# Fitting a helical minibinder to an actinomycete ATP-binding protein

How does a small protein grip a surface where greasy and charged side chains sit side by side? On this ATP-binding protein from Actinomycetes, the site mixes leucine, isoleucine and methionine with acidic residues and arginines. A binder must cover the nonpolar patches without leaving buried charges unpartnered.

Target: MTEQTGTRELEEITSDDTLEHVHALLADLLRTCPVGDMDAMQFELALAEIGANIIEHARDGSTVHLRLEVEVTPDRIEARYRDDGHPARVDLDAVSLPEDVAERGRGLAIAVRVLDELSYRRSDGHNLWRLVRNRTA

Starting binder, 81 residues: DDDDDDDDDGALGRRLTRSERIALIEFLIEVREMIEEQLEEVKELAKEEDTPENRMRIKILEFLIKLSQKYIVKGIRKLAQ

Every structure and binding outcome here comes from prediction, and none from measurement. The binder meets the site mainly through its second and third helices. Each mutant is made from, and compared with, the best design so far, called the incumbent. Mutations are always in the binder.

## 1. Leu12→Tyr/Ala23→Leu

This pair leaves predicted binding about the same. Tyr12 rests against target Gly36, whereas leucine only grazed Thr136. Position 23 makes no lasting contact either way.

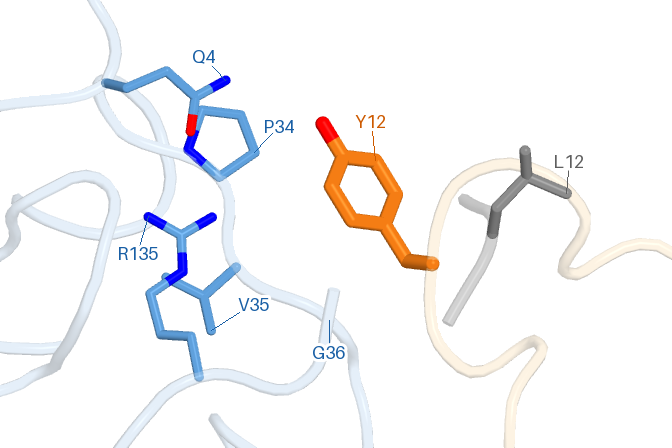
Leu12→Tyr near target Val35 and Gly36, with the old binder overlaid on the new pose (old side chain gray, new orange, target residues blue). Only one of the repeated predictions is pictured each time, with dashes for its possible hydrogen bonds; the description keeps to bonds found in a majority of the models.

## 2. Glu37→Ile/Phe63→Ile

By the model, this mutant is less likely to bind. Phe63 covers target Leu19 and Glu20, but the smaller isoleucine reaches only Leu19, and the binder moves. Position 37 stays clear of the target, so the lost ring is the likelier cause.

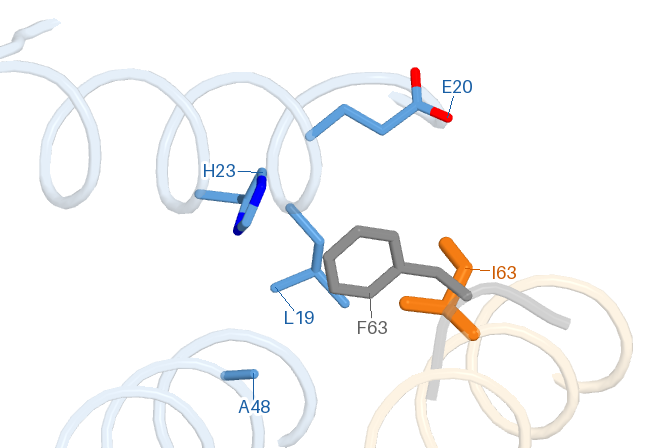
Phe63→Ile beside target Leu19, Glu20 and His23.

## 3. Ala23→Leu/Met34→Phe

No real change is expected from these mutations. Leu23 brushes target Arg113, and Phe34 lies against Arg106, which methionine hardly reached. The added contact earns no advantage.

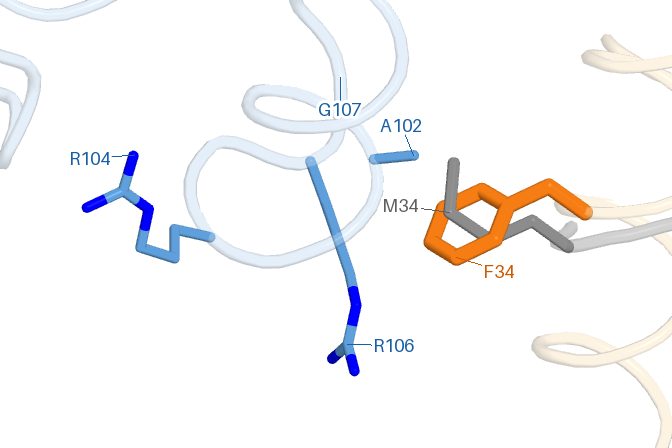
Met34→Phe near target Arg104 and Arg106.

## 4. Leu67→Lys/Lys74→Asn

Together these are expected to hurt. Leu67's packing against target Glu44 and Leu45 disappears, as does Lys74's salt bridge to Asp37, and the binder docks differently. Either loss could be responsible.

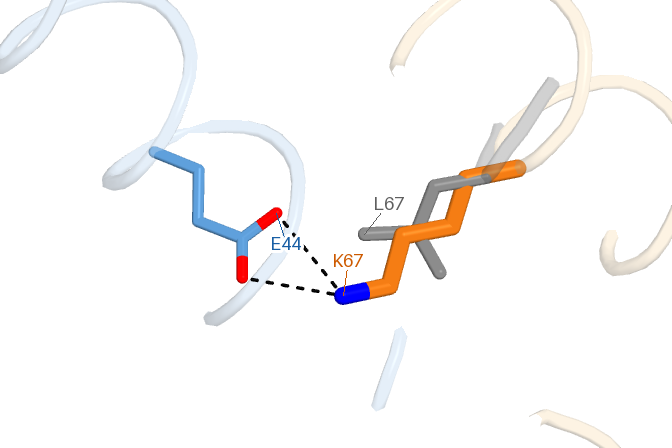
Leu67→Lys near target Glu44, with the old binder overlaid.

## 5. Arg14→Phe/Met34→Asp

The model finds this mutant about as likely to bind as the incumbent. Before and after, position 14 only skims target Thr136 and position 34 only skims Arg106.

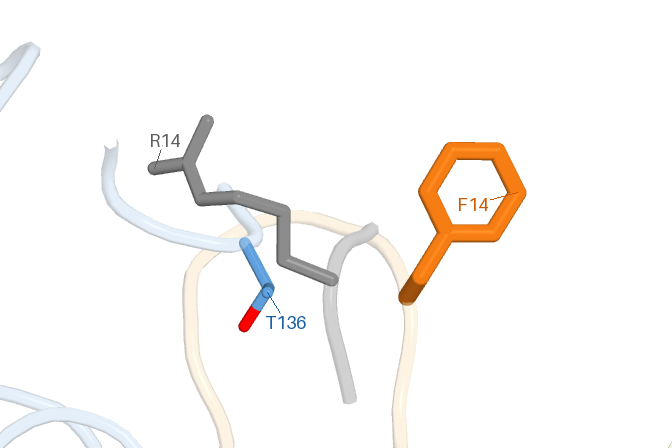
Arg14→Phe near target Thr136, with the old binder overlaid.

## 6. Ile60→Val/Lys74→Tyr

This mutant is more likely to bind, by the model, and becomes the incumbent. Val60 keeps isoleucine's contacts with target Leu19, Ala52 and Ile55. Tyr74 replaces a salt bridge to target Asp37 with a hydrogen bond and packing against that residue. A ring offers broader surface than a flexible lysine, which may help, though neither mutation is tested alone.

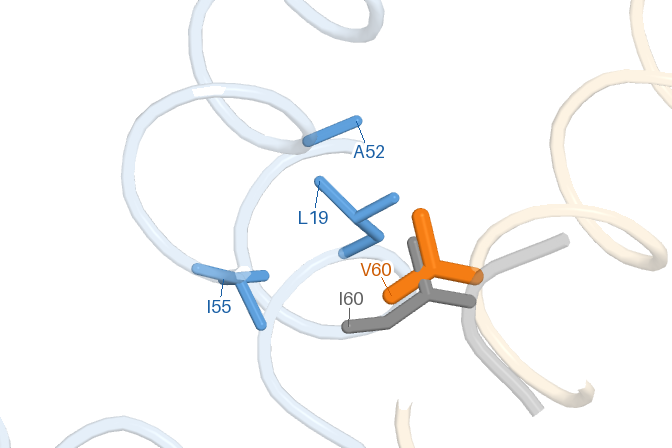
Ile60→Val among target Leu19, Ala52 and Ile55.

## 7. Val31→Leu

Leucine here is expected to hurt. Both side chains lie against target Ile110, so the contacts do not explain the result. The longer one may simply fit less well.

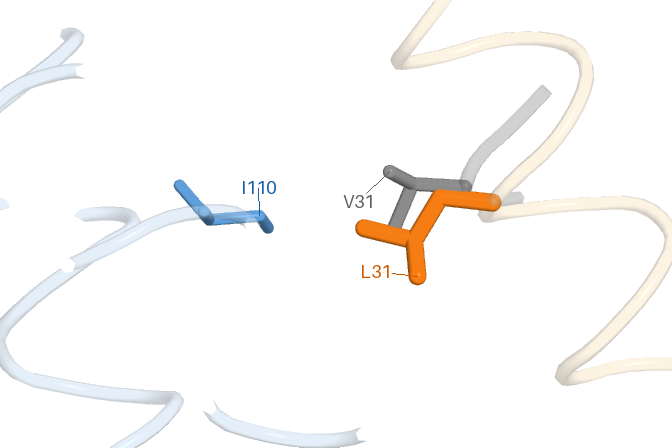
Val31→Leu beside target Ile110.

## 8. Ser68→Gln

The model expects this mutation to help, and it joins the incumbent. Serine scarcely reaches target Leu45, while the longer glutamine hydrogen-bonds to Glu49. As the binder resettles, its Val31 meets target Arg106, its Leu64 meets Glu49, and its Lys59 gains a salt bridge to Asp17. The benefit may come from both the new bond and the new seating.

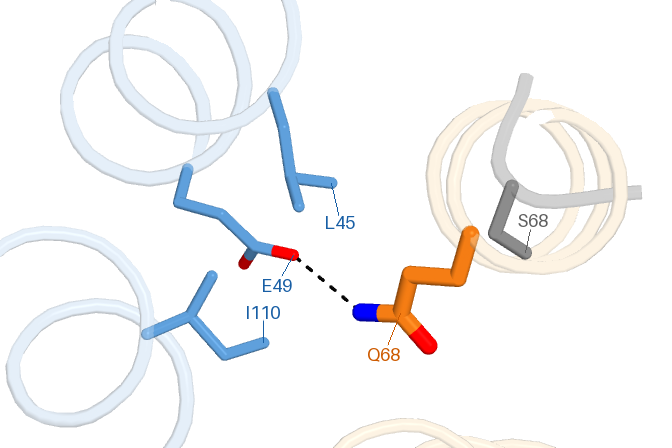
Ser68→Gln among target Leu45, Glu49 and Ile110.

## 9. Tyr71→Arg

Binding becomes far less likely, by the model. In the incumbent, Tyr71 spans target Met38, Met41, Gln42 and Leu45 and hydrogen-bonds to Gln42. Arginine keeps only Met41 and adds a salt bridge to Glu44. The binder slips, and its Leu28 and Leu64 lose contacts. An ion pair seems a poor substitute for a ring on this largely nonpolar patch.

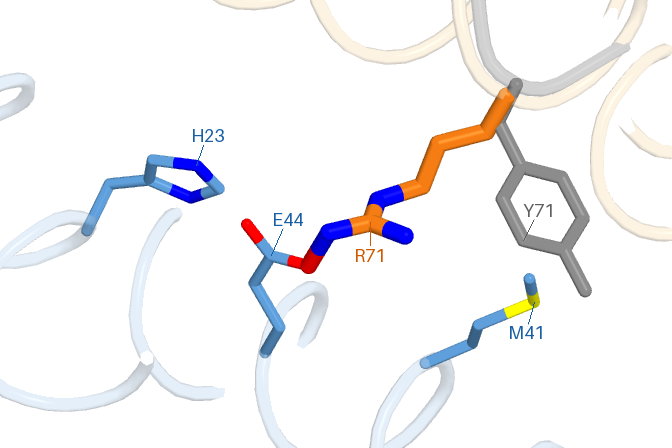
Tyr71→Arg near target Met41 and Glu44, with the old binder overlaid.

## 10. Glu30→Phe

The prediction hardly moves. Phenylalanine reaches target Pro98, where glutamate had no stable partner, while binder Met56 loses touch with target Asp16.

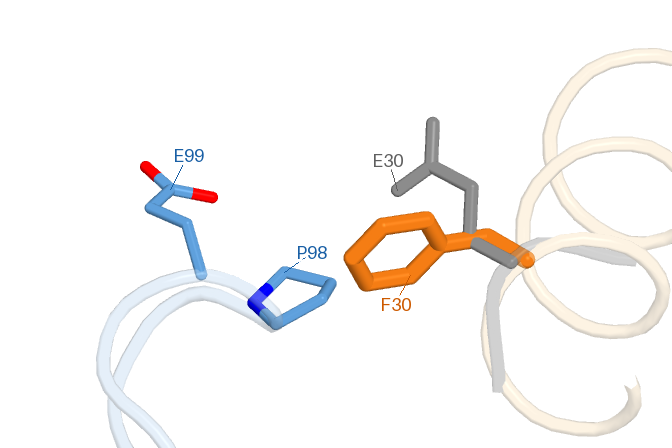
Glu30→Phe near target Pro98 and Glu99.

## 11. Lys59→Glu/Tyr71→Leu

This combination is expected to hurt. Glu59 forfeits lysine's salt bridges to target Asp16 and Asp17 and sets an acid beside Asp16. Leu71 keeps target Met38 and Gln42 but loses Met41, Leu45 and the hydrogen bond. Both mutations plausibly contribute, and new packing by binder Gln68 does not make up for them.

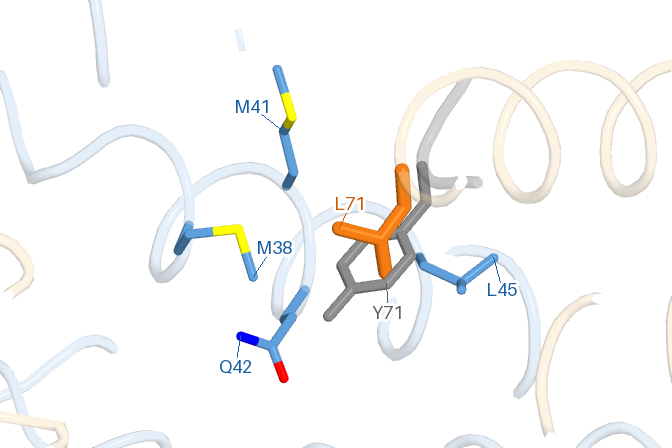
Tyr71→Leu near target Met38, Met41, Gln42 and Leu45.

## 12. Glu30→Tyr/Glu53→Tyr

The two tyrosines make little predicted difference. Tyr30 lies against target Pro98 and hydrogen-bonds to its backbone. Tyr53 meets target Gly61 and bonds to the backbone of Glu56. The glutamates made little contact, so these new bonds may merely replace bonds to water.

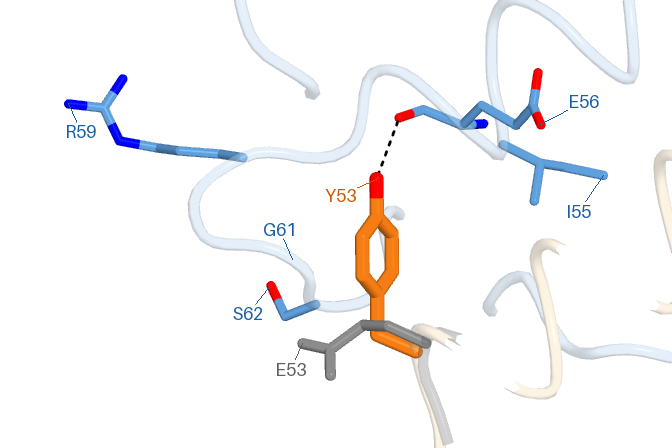
Glu53→Tyr near target Glu56, Arg59 and Gly61.

## 13. Met56→Leu/Lys70→Asp

Modelled binding holds roughly level. Leu56 keeps target Ile55 but lets go of Ser15 and Asp16. Asp70 gives up lysine's salt bridge to target Glu44 and most of its contact with Met41. These interactions appear dispensable.

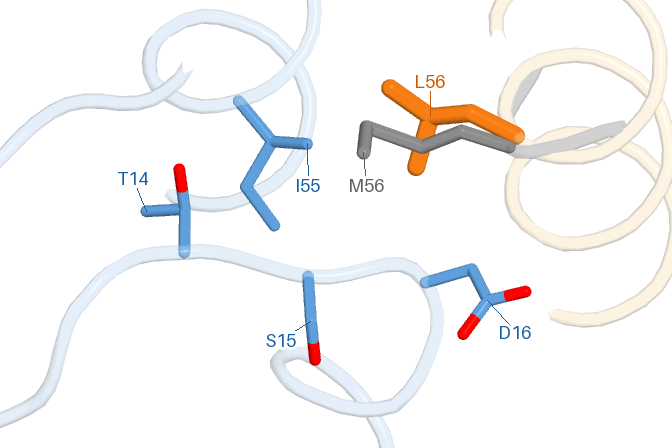
Met56→Leu near target Ser15, Asp16 and Ile55.

## 14. Leu24→Ile/Tyr71→Ile

The model makes this mutant much less likely to bind. The binder moves, and position 24 leaves target Arg113 and Val114. Ile71 retains target Met41 and Leu45 but loses Met38, Gln42 and the hydrogen bond. Blame cannot be divided, but the result fits the earlier replacements of Tyr71.

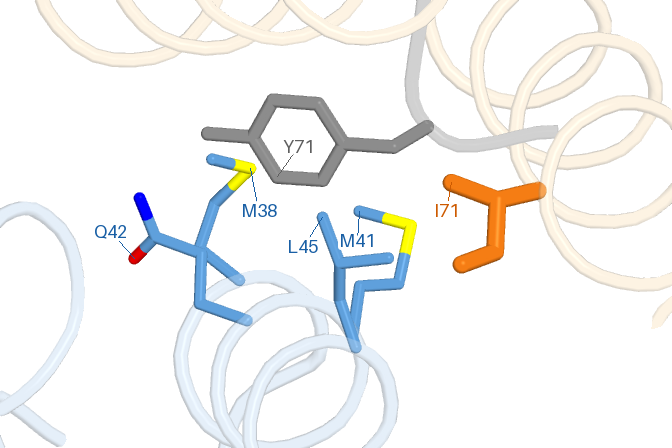
Tyr71→Ile near target Met38, Met41, Gln42 and Leu45.

## 15. Gly13→Asp

This loop mutation is predicted to be neutral. Glycine's faint contact with target Asn134 and Arg135 vanishes, while binder Arg15 gains a salt bridge to target Asp116.

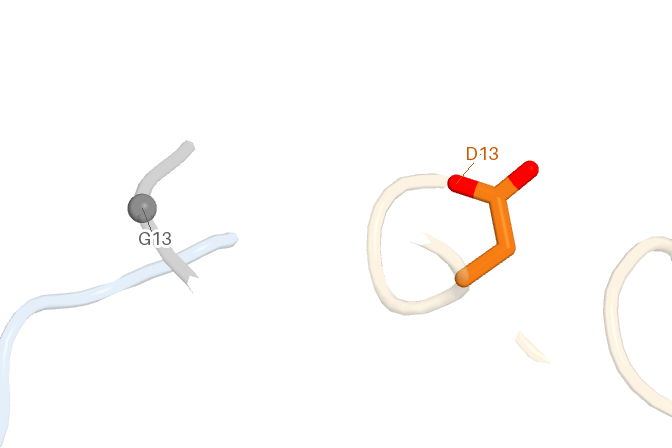
Gly13→Asp with the old binder overlaid and no target residue close enough to draw.

## 16. Met34→Asn/Glu53→Ala

The pair is expected to help and is carried forward. Position 34 moves from target Val101 to Arg106 and Ile110, and Ala53 nestles against Arg59, which glutamate only grazed. The second helix reseats: binder Phe27 trades target Ala109 for Leu45 and Val114, binder Glu30 pairs with Arg113, and binder Leu28 leaves Leu45 and Ile110. This rearrangement may explain the gain, but neither mutation can be credited alone.

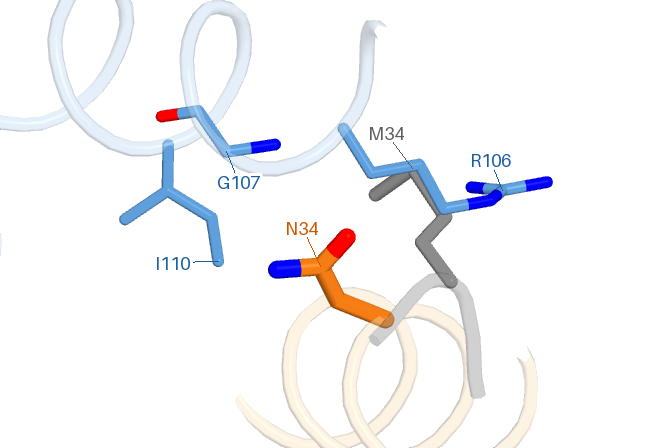
Met34→Asn near target Arg106, Gly107 and Ile110, with the old binder overlaid.

## 17. Glu30→Phe

On the new incumbent, this mutation again leaves the prediction about even. It now exchanges a salt bridge to target Arg113 for packing against Ala109, Ile110 and Arg113. Either chemistry seems to serve.

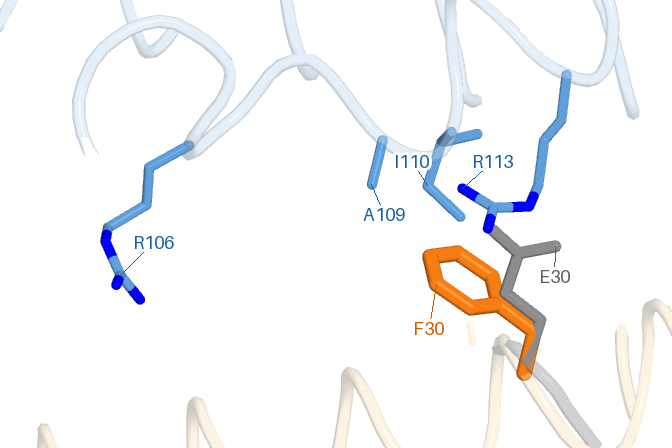
Glu30→Phe among target Ala109, Ile110 and Arg113.

## 18. Glu26→Arg/Glu41→Leu

These mutations are expected to hurt badly. Neither new side chain holds on to the target, yet the binder shifts. Its Phe27 loses target Leu45 and Val114, and the bridge from its Glu30 to Arg113 breaks. Glu26 sat near target Arg113, so an arginine there may be repelled, but direct contacts do not settle the cause.

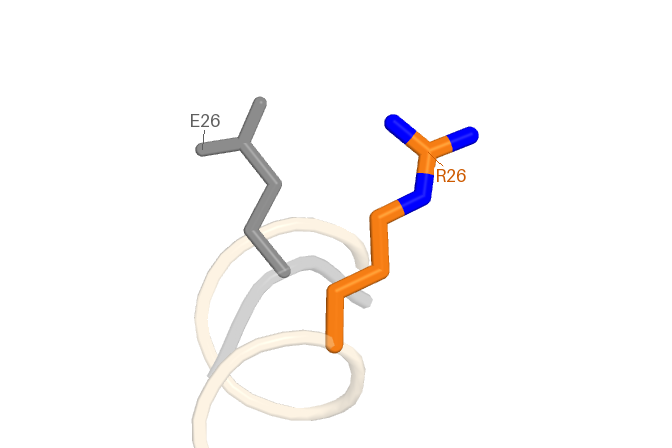
Glu26→Arg with the old binder overlaid and no target residue close enough to draw.

## What this target wants

The best design is mutant 16, carrying Met34→Asn/Glu53→Ala/Ile60→Val/Ser68→Gln/Lys74→Tyr. By the model, it is far more likely to bind than the starting binder.

Final binder: DDDDDDDDDGALGRRLTRSERIALIEFLIEVRENIEEQLEEVKELAKEEDTPANRMRIKVLEFLIKLQQKYIVYGIRKLAQ

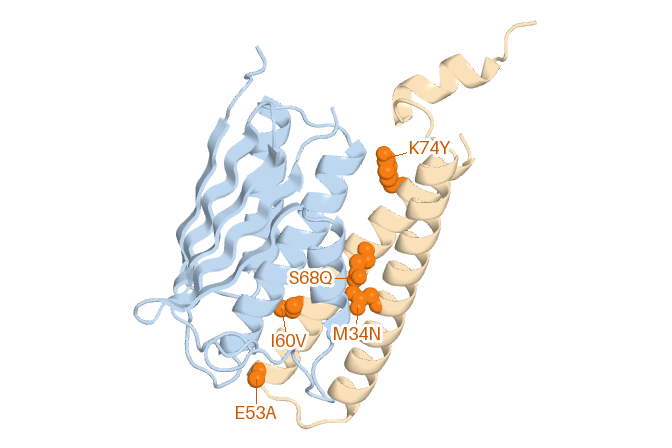
The final complex, with the target pale blue, the binder pale orange and side chains that differ from the start as orange spheres.

The predictions favor a nonpolar stripe along the binder's third helix: Val60, Phe63, Leu64 and Leu67, covering target Leu19, Ala52, Ala48 and Leu45. Beyond it, Tyr71 has the strongest support, since every mutant replacing its ring and hydroxyl fares worse. Tyr74 extends the aromatic cover over target Asp37, Met38 and Met41. Glutamine is favored over serine at 68, although in the final pose it lies against target Leu45 without its earlier hydrogen bond.

On the second helix, the favored design seats binder Phe27 among target Leu45, Ile110 and Val114, with a compact Val31 and a polar Asn34 nearby. Charges complement the rim: binder Glu30, Glu33 and Glu37 face target Arg113 and Arg106, while binder Lys59 faces Asp16.

The predictions argue against replacing Tyr71 or lengthening Val31 to leucine. On evidence from paired mutations, they also discourage shrinking Phe63, putting a charge at 67, and reversing the charge at 26 or 59. Extra contacts at the edges bring little predicted benefit by themselves.